The target is the phosphocarrier protein HPr from Eubacteriales: MTIERQVKLEKLTQVCDFVNLASKYSCDVKVKSNDHVVDGKSILGILTLSLWKPVTVSASGEDAEEFVAQLEPFRPQ

The starting binder is a helical miniprotein of 93 residues: GLSEEEREKIRRRKKEIRERLPKGSEEIERLLEEMEKFAGSPERAIELLDSFVNLLQDASPKELEMMRLFLEAEANGEPDRKQIIREFKEALQ

Here is the predicted structure of the unmutated complex.
């Protein structure tokens, strides 16, 4: 099952918190910005995205629901 | 091709990024290379570099060090970043 959510990563600490959070889960986590998709468990990948605007998080796997439930702190506005 | 103006903008953005971070950081050089690679065009590369500069401008020295440690850990194949986060969050409280 694949779940998508919008997140806003506007500060470095949020980027690091997101990568750390995603790394705790076994689900596949992708982060998308327009024409660019990266591994959500890779800080290198996340930092190659334009973070001016919210980005789309895509999670798939059995613990995807548990992961997505933790994304409230990253909710846009 | 790249205009001379576009080349100069890219050089300036990279210089600004390097000045904010520790010298000789292979992780930062790899990040800059990946940004240009994924950009696919000079206009996109300038946009990504500008976005990254803006992110760094609002970052404290501790946040910059946390980012560097995350990049270093990833480059070394060390998946557990909990200790880095714990240390920095406790220091910020």
């Amino acid at each position: 099952m694949t779940i998508e959510r919008q997140v806003k990563l506007e500060k470095l600490t949020q980027v690091c918190d997101f990568v750390n959070l995603a790394s705790k889960y076994s689900c596949d986590v992708k982060v998308k910005s327009n024409d660019h998709v990266v591994d959500g468990k890779s800080i290198l990948g996340i930092l190659t995205l334009s973070l001016w605007k919210p980005v789309t998080v895509s999670a798939s796997g059995e613990d995807a629901e548990e992961f997505v439930a933790q994304l409230e702190p990253f909710r846009p506005q | 091709g790249l205009s001379e103006e576009e080349r100069e903008k890219i050089r300036r953005r990279k210089k600004e990024i390097r000045e904010r971070l520790p010298k000789g950081s292979e992780e930062i050089e790899r990040l800059l290379e990946e940004m240009e690679k994924f950009a696919g065009s000079p206009e996109r590369a300038i946009e990504l570099l500008d976005s990254f500069v803006n992110l760094l401008q609002d970052a404290s020295p501790k946040e910059l060090e946390m980012m560097r440690l995350f990049l270093e850990a990833e480059a070394n194949g060390e998946p557990d970043r909990k200790q880095i986060i714990r240390e920095f969050k406790e220091a910020l409280q």

The site is a greasy patch on HPr formed by L12, I43, L44 and L47, continuing toward C16 and V19 on one side and T48 on the other. Around it lie H36, D17, N20 and a loop bearing S50, L51 and W52. The binder covers this surface mainly with helices 2, 3 and 4.

All structures here are models, and whether a replacement strengthens, weakens or maintains binding is decided by computation, not measurement. Each step is compared with the parent, the best design up to that point.

## Step 1: L31W+L71I

We begin with L31W+L71I, and predicted binding is far weaker. In the parent, both leucines rest on target L44 and L47, with binder L71 also reaching target I43. The variant has no reliable docked position. Tryptophan's bulk or isoleucine's branching may disturb this shared patch, but we cannot separate the two.

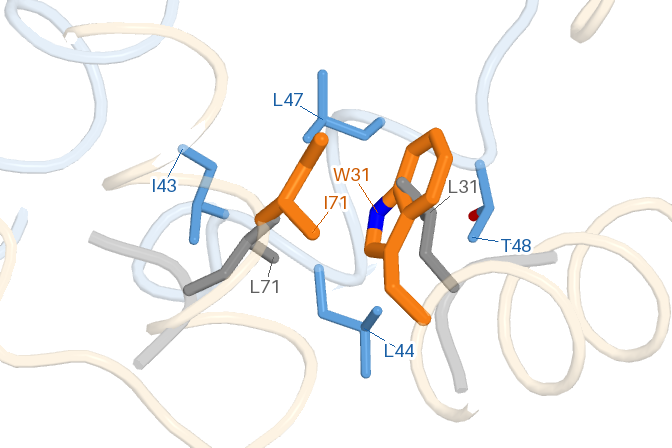
L31W+L71I is laid onto the parent's pose near target I43, L44, L47 and T48, with old side chains gray, new ones orange and target residues blue. In every panel, a dashed line is a polar contact in that particular model; the description keeps to bonds found in a majority of the models.

## Step 2: E34R

E34R makes essentially no difference in silico. On helix 2, arginine keeps the glutamate's contact with target L44 and adds target T48, while a few contacts elsewhere come and go. Reversing the charge is tolerated, perhaps because both residues offer a carbon stem to the target's leucine. The parent stays.

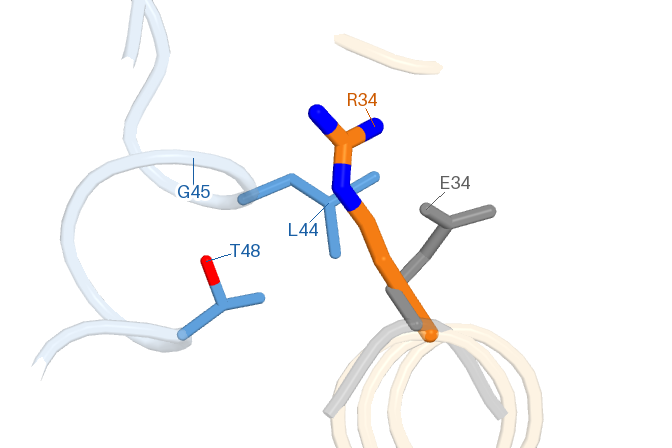
E34R is shown with target L44, G45 and T48.

## Step 3: L31I+M35L

L31I+M35L scores far below the parent. Binder position 35 still meets target T48, but position 31 lets go of target L47 and holds only L44. Poorer coverage of the greasy patch is a plausible cause, though either replacement could be responsible.

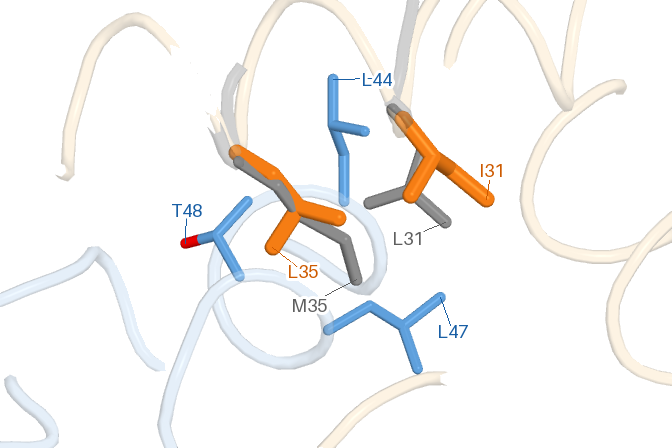
L31I+M35L is shown with target L44, L47 and T48.

## Step 4: R30T+L55I

R30T+L55I is expected to hurt badly. Binder R30 lies against target L44, and binder L55, on helix 3, against target K11 and L12. With both replaced, the model cannot place the binder with confidence. Both new residues branch close to the backbone, which helices tend to dislike, so the fold itself may suffer.

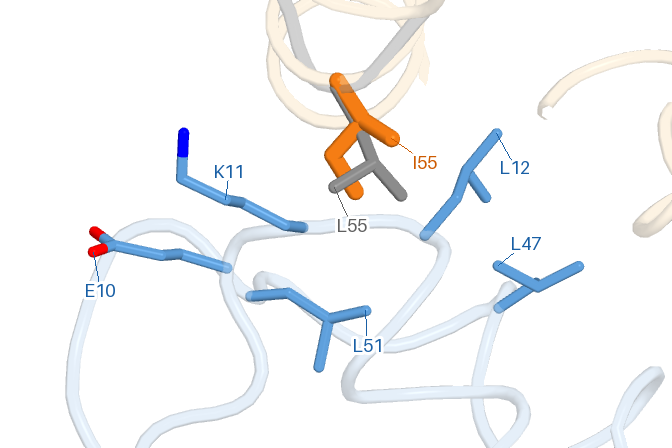
L55I is shown with target E10, K11, L12, L47 and L51.

## Step 5: L48T+A59M

L48T+A59M is computed to be highly unfavorable. Binder L48 ordinarily touches target L49 and S50, while A59, in a binder loop, sits against target L12. No trustworthy complex emerges. Threonine may offer too little nonpolar surface, or methionine may crowd a space sized for alanine.

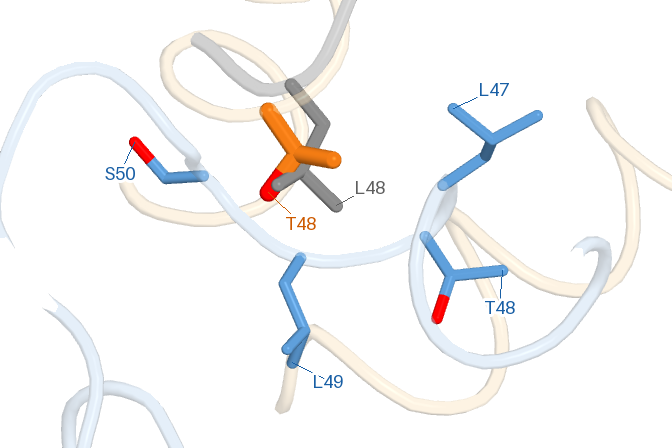
L48T is shown with target L47, T48, L49 and S50.

## Step 6: E47D+F70M

E47D+F70M outperforms the parent in silico. On helix 3, E47 only grazes target S50 and W52, whereas the shorter aspartate hydrogen-bonds to both. On helix 4, methionine keeps the phenylalanine's contacts with target C16, V19 and I43, dropping N20. Elsewhere, binder L55 gains target V15, while binder R30 and R81 leave target L44 and V19, respectively.

A better-placed carboxylate and a flexible nonpolar chain could each contribute. Both are carried forward in the new parent.

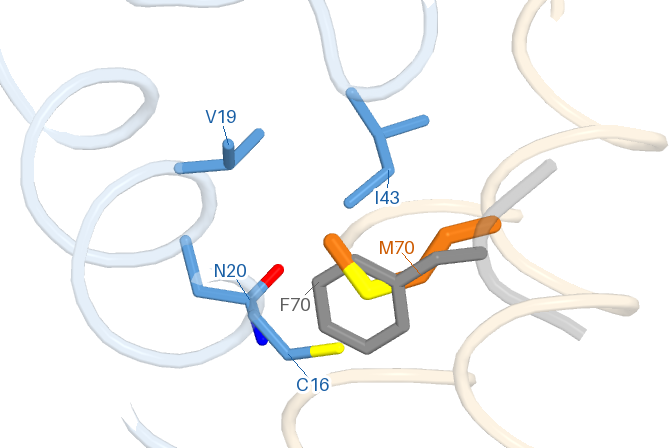
F70M is shown with target C16, V19, N20 and I43.

## Step 7: D50M+M70L

With D50M+M70L, predicted binding becomes much weaker. Binder position 50 goes from brushing target W52 to lying against it, but leucine at 70 loses target V19, keeping C16 and I43. Phenylalanine and methionine both reach that valine, so length may matter here, although D50M could also be costly.

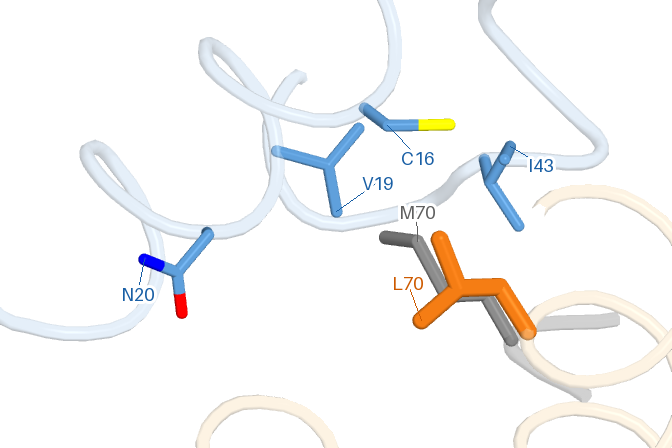
M70L is shown with target C16, V19, N20 and I43.

## Step 8: L71E

L71E underperforms severely in silico. The leucine is surrounded by target I43, L44 and L47, and with glutamate the binding pose becomes uncertain. The likely problem is burying a charge among side chains that cannot replace its water.

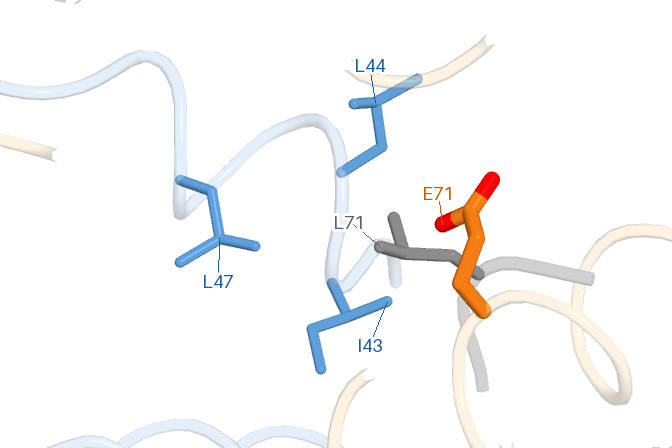
L71E is shown with target I43, L44 and L47.

## Step 9: K82D

K82D scores about level with the parent. The lysine, on helix 5, has no lasting partner on HPr. Aspartate forms hydrogen bonds with target N20 and a salt bridge with target K24, while binder F38 loses target T48. Exposed polar contacts compete with water, which may explain the lack of gain. We keep the lysine.

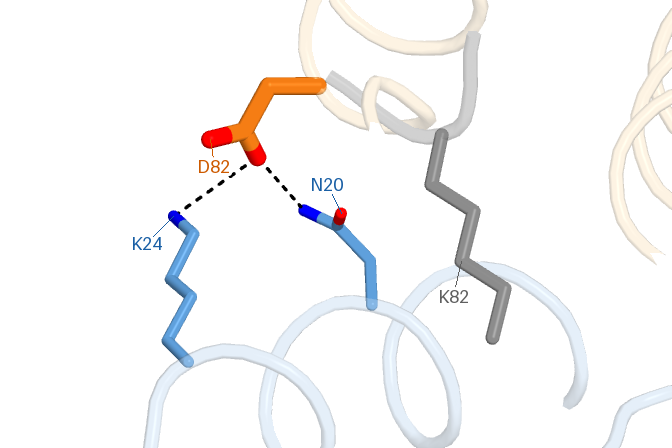
K82D is shown with target N20 and K24, with the old binder laid onto the new pose.

## Step 10: R30K

R30K is computed to be strongly unfavorable. Neither residue steadily touches the target, so direct contacts do not explain this. Farther away, binder D47 and N54 lose their contacts with target W52, and binder L55 loses target V15. Both variants that remove R30 fare poorly, so it may support the binder's shape.

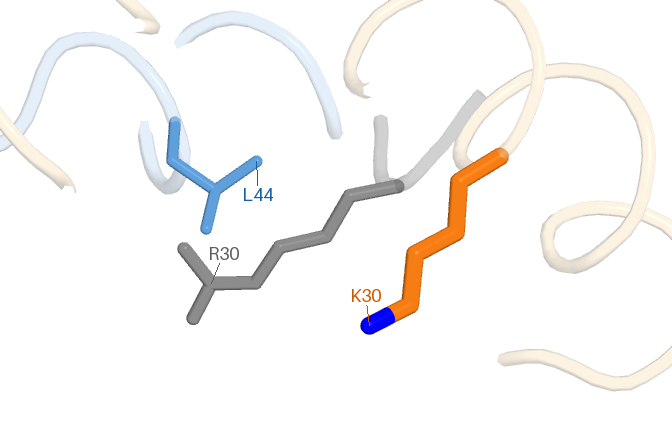
R30K is shown with target L44.

## Step 11: L56K

L56K is expected to hurt considerably. This helix 3 leucine only skims target L12, yet the lysine variant fails to dock convincingly. So faint a contact hardly accounts for that; the leucine may instead help hold the binder's helices together.

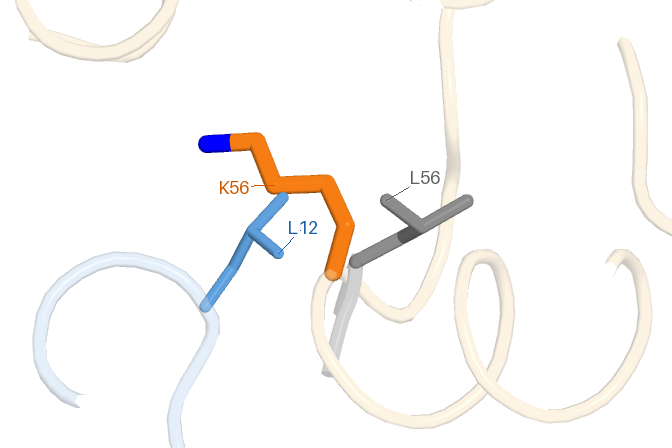
L56K is shown with target L12.

## Step 12: M67Y

M67Y falls far below the parent in silico. The methionine, on helix 4, bridges target L12 and L47, and with tyrosine the model finds no dependable arrangement. A rigid ring with a polar tip probably fits poorly where a flexible chain lies between two leucines.

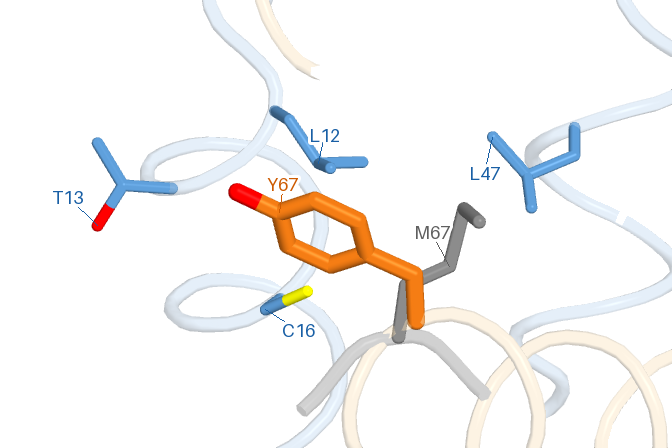
M67Y is laid onto the parent's pose near target L12, T13, C16 and L47.

## Step 13: L56M+L71F

Predicted binding is far weaker for L56M+L71F. Binder L56 is at the fringe of target L12, while binder L71 nestles against target I43, L44 and L47. The variant's placement is unresolved. Both replacements are nonpolar, which suggests that shape matters too, at one position or both.

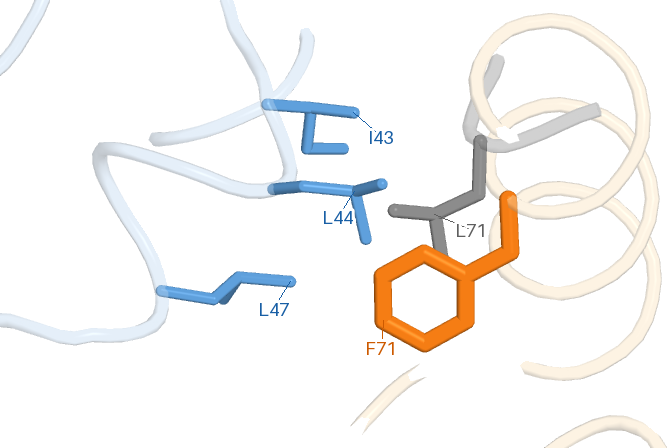
L71F is shown with target I43, L44 and L47.

## Step 14: S51A

S51A scores below the parent. Alanine still touches target W52, but lacks the hydroxyl through which this helix 3 serine bonds to the backbone of target L51. Binder D47 also loses its hydrogen bonds to target S50 and W52. The serine appears to anchor a small polar network on this loop.

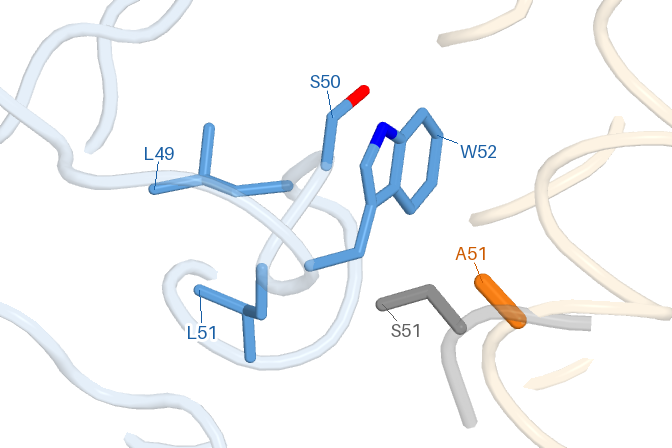
S51A is shown with target L49, S50, L51 and W52.

## Step 15: L71I

L71I, now on its own, underperforms in silico. Isoleucine touches the same target residues, I43, L44 and L47, while target L44 trades binder E34 for binder E74. These contacts reveal little, but every replacement tried at 71 appears in a poorer design, suggesting a close fit to leucine. The loss is milder than in step 1, hinting that L31W adds harm there, although the parents differ.

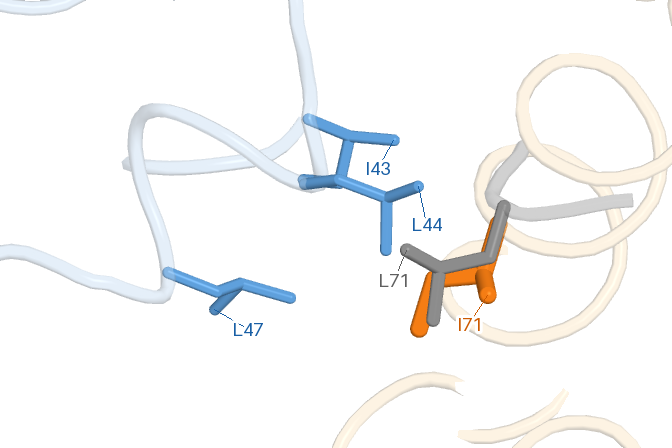
L71I is shown with target I43, L44 and L47.

## Step 16: F38R

F38R is computed to be favorable. The phenylalanine, on helix 2, leans on target H36 and T48. Arginine keeps contact with target T48 and adds a hydrogen bond to it, while binder R44 takes over target H36, both touching and hydrogen-bonding to it. This polar rim seems to suit side chains that can do both. The variant becomes the parent.

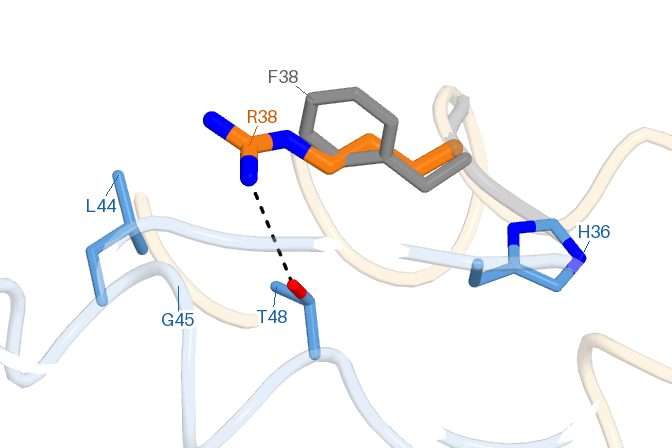
F38R is shown with target H36, L44, G45 and T48.

## Step 17: A75I+R81F

A75I+R81F is expected to hurt greatly. Neither binder A75, on helix 4, nor R81, on helix 5, has a persistent target contact in this parent, yet the variant yields no credible pose. The added nonpolar bulk may disturb how those helices meet.

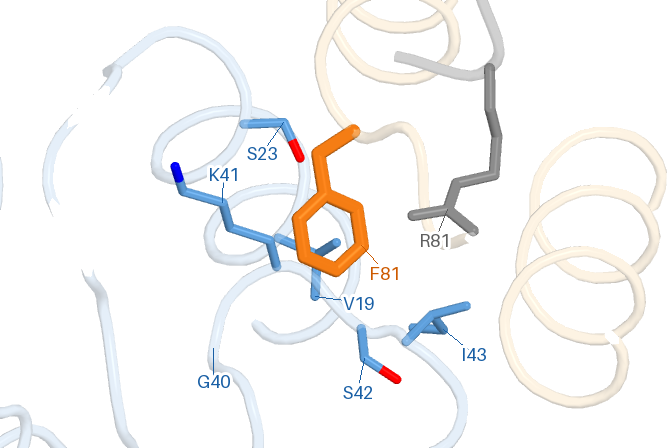
R81F, from A75I+R81F, is laid onto the parent's pose near target V19, S23, K41, S42 and I43.

## Step 18: R81F

R81F alone also scores far below the parent. Again the binder cannot be positioned reliably, so this replacement suffices for a large loss without A75I. With no steady target contact to lose, the arginine may matter for the binder's own structure.

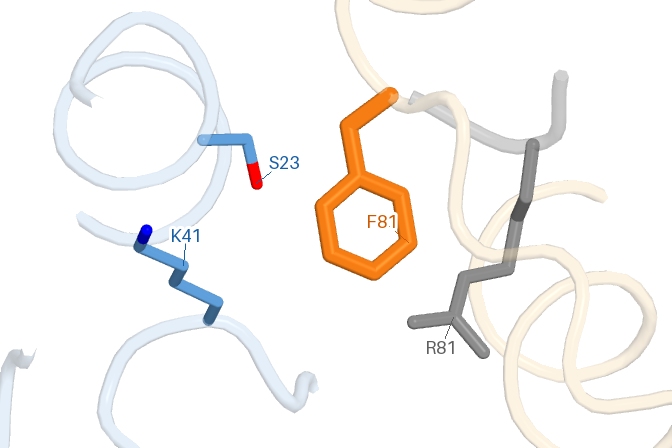
R81F is laid onto the parent's pose near target S23 and K41.

## The resulting design

The best design overall carries F38R+E47D+F70M. Its predicted binding is far stronger than that of the start, and its interface is modelled with confidence.

Its sequence is: GLSEEEREKIRRRKKEIRERLPKGSEEIERLLEEMEKRAGSPERAIDLLDSFVNLLQDASPKELEMMRLMLEAEANGEPDRKQIIREFKEALQ

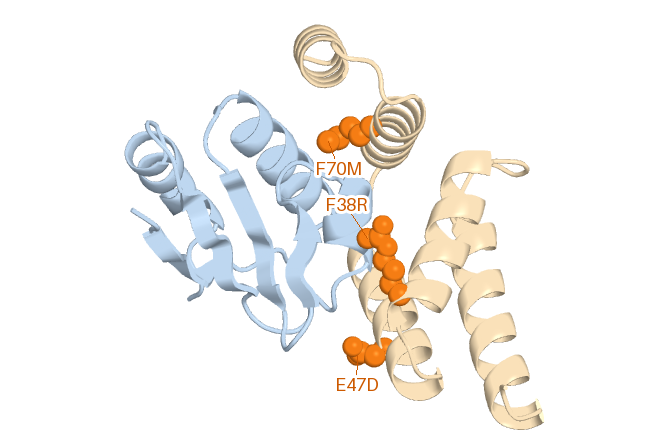
The final complex shows the target in pale blue, the binder in pale orange and the side chains that differ from the start as orange spheres.

## What HPr wants from a binder

The predictions favor a closely fitted nonpolar center: binder leucines 31 and 71 on target L44 and L47, methionine 67 between target L12 and L47, and a long side chain such as methionine at 70 spanning target C16, V19 and I43. Binder M35, L48, F52 and L55 extend this surface.

At the rim, they favor well-placed hydrogen bonds: binder D47 and S51 to the target loop from S50 to W52, binder R38 to target T48, and binder R44 to target H36. Binder E74 with target S42, and binder K89 with target D17, are present from start to finish, though untested.

They disfavor charge or a changed shape at binder 71, tyrosine at 67 and removal of the hydroxyl at 51. They also argue for keeping binder R30, L56 and R81, which seem to matter despite little direct contact. Extra peripheral contacts, such as those from binder 34 or 82, need not improve predicted binding.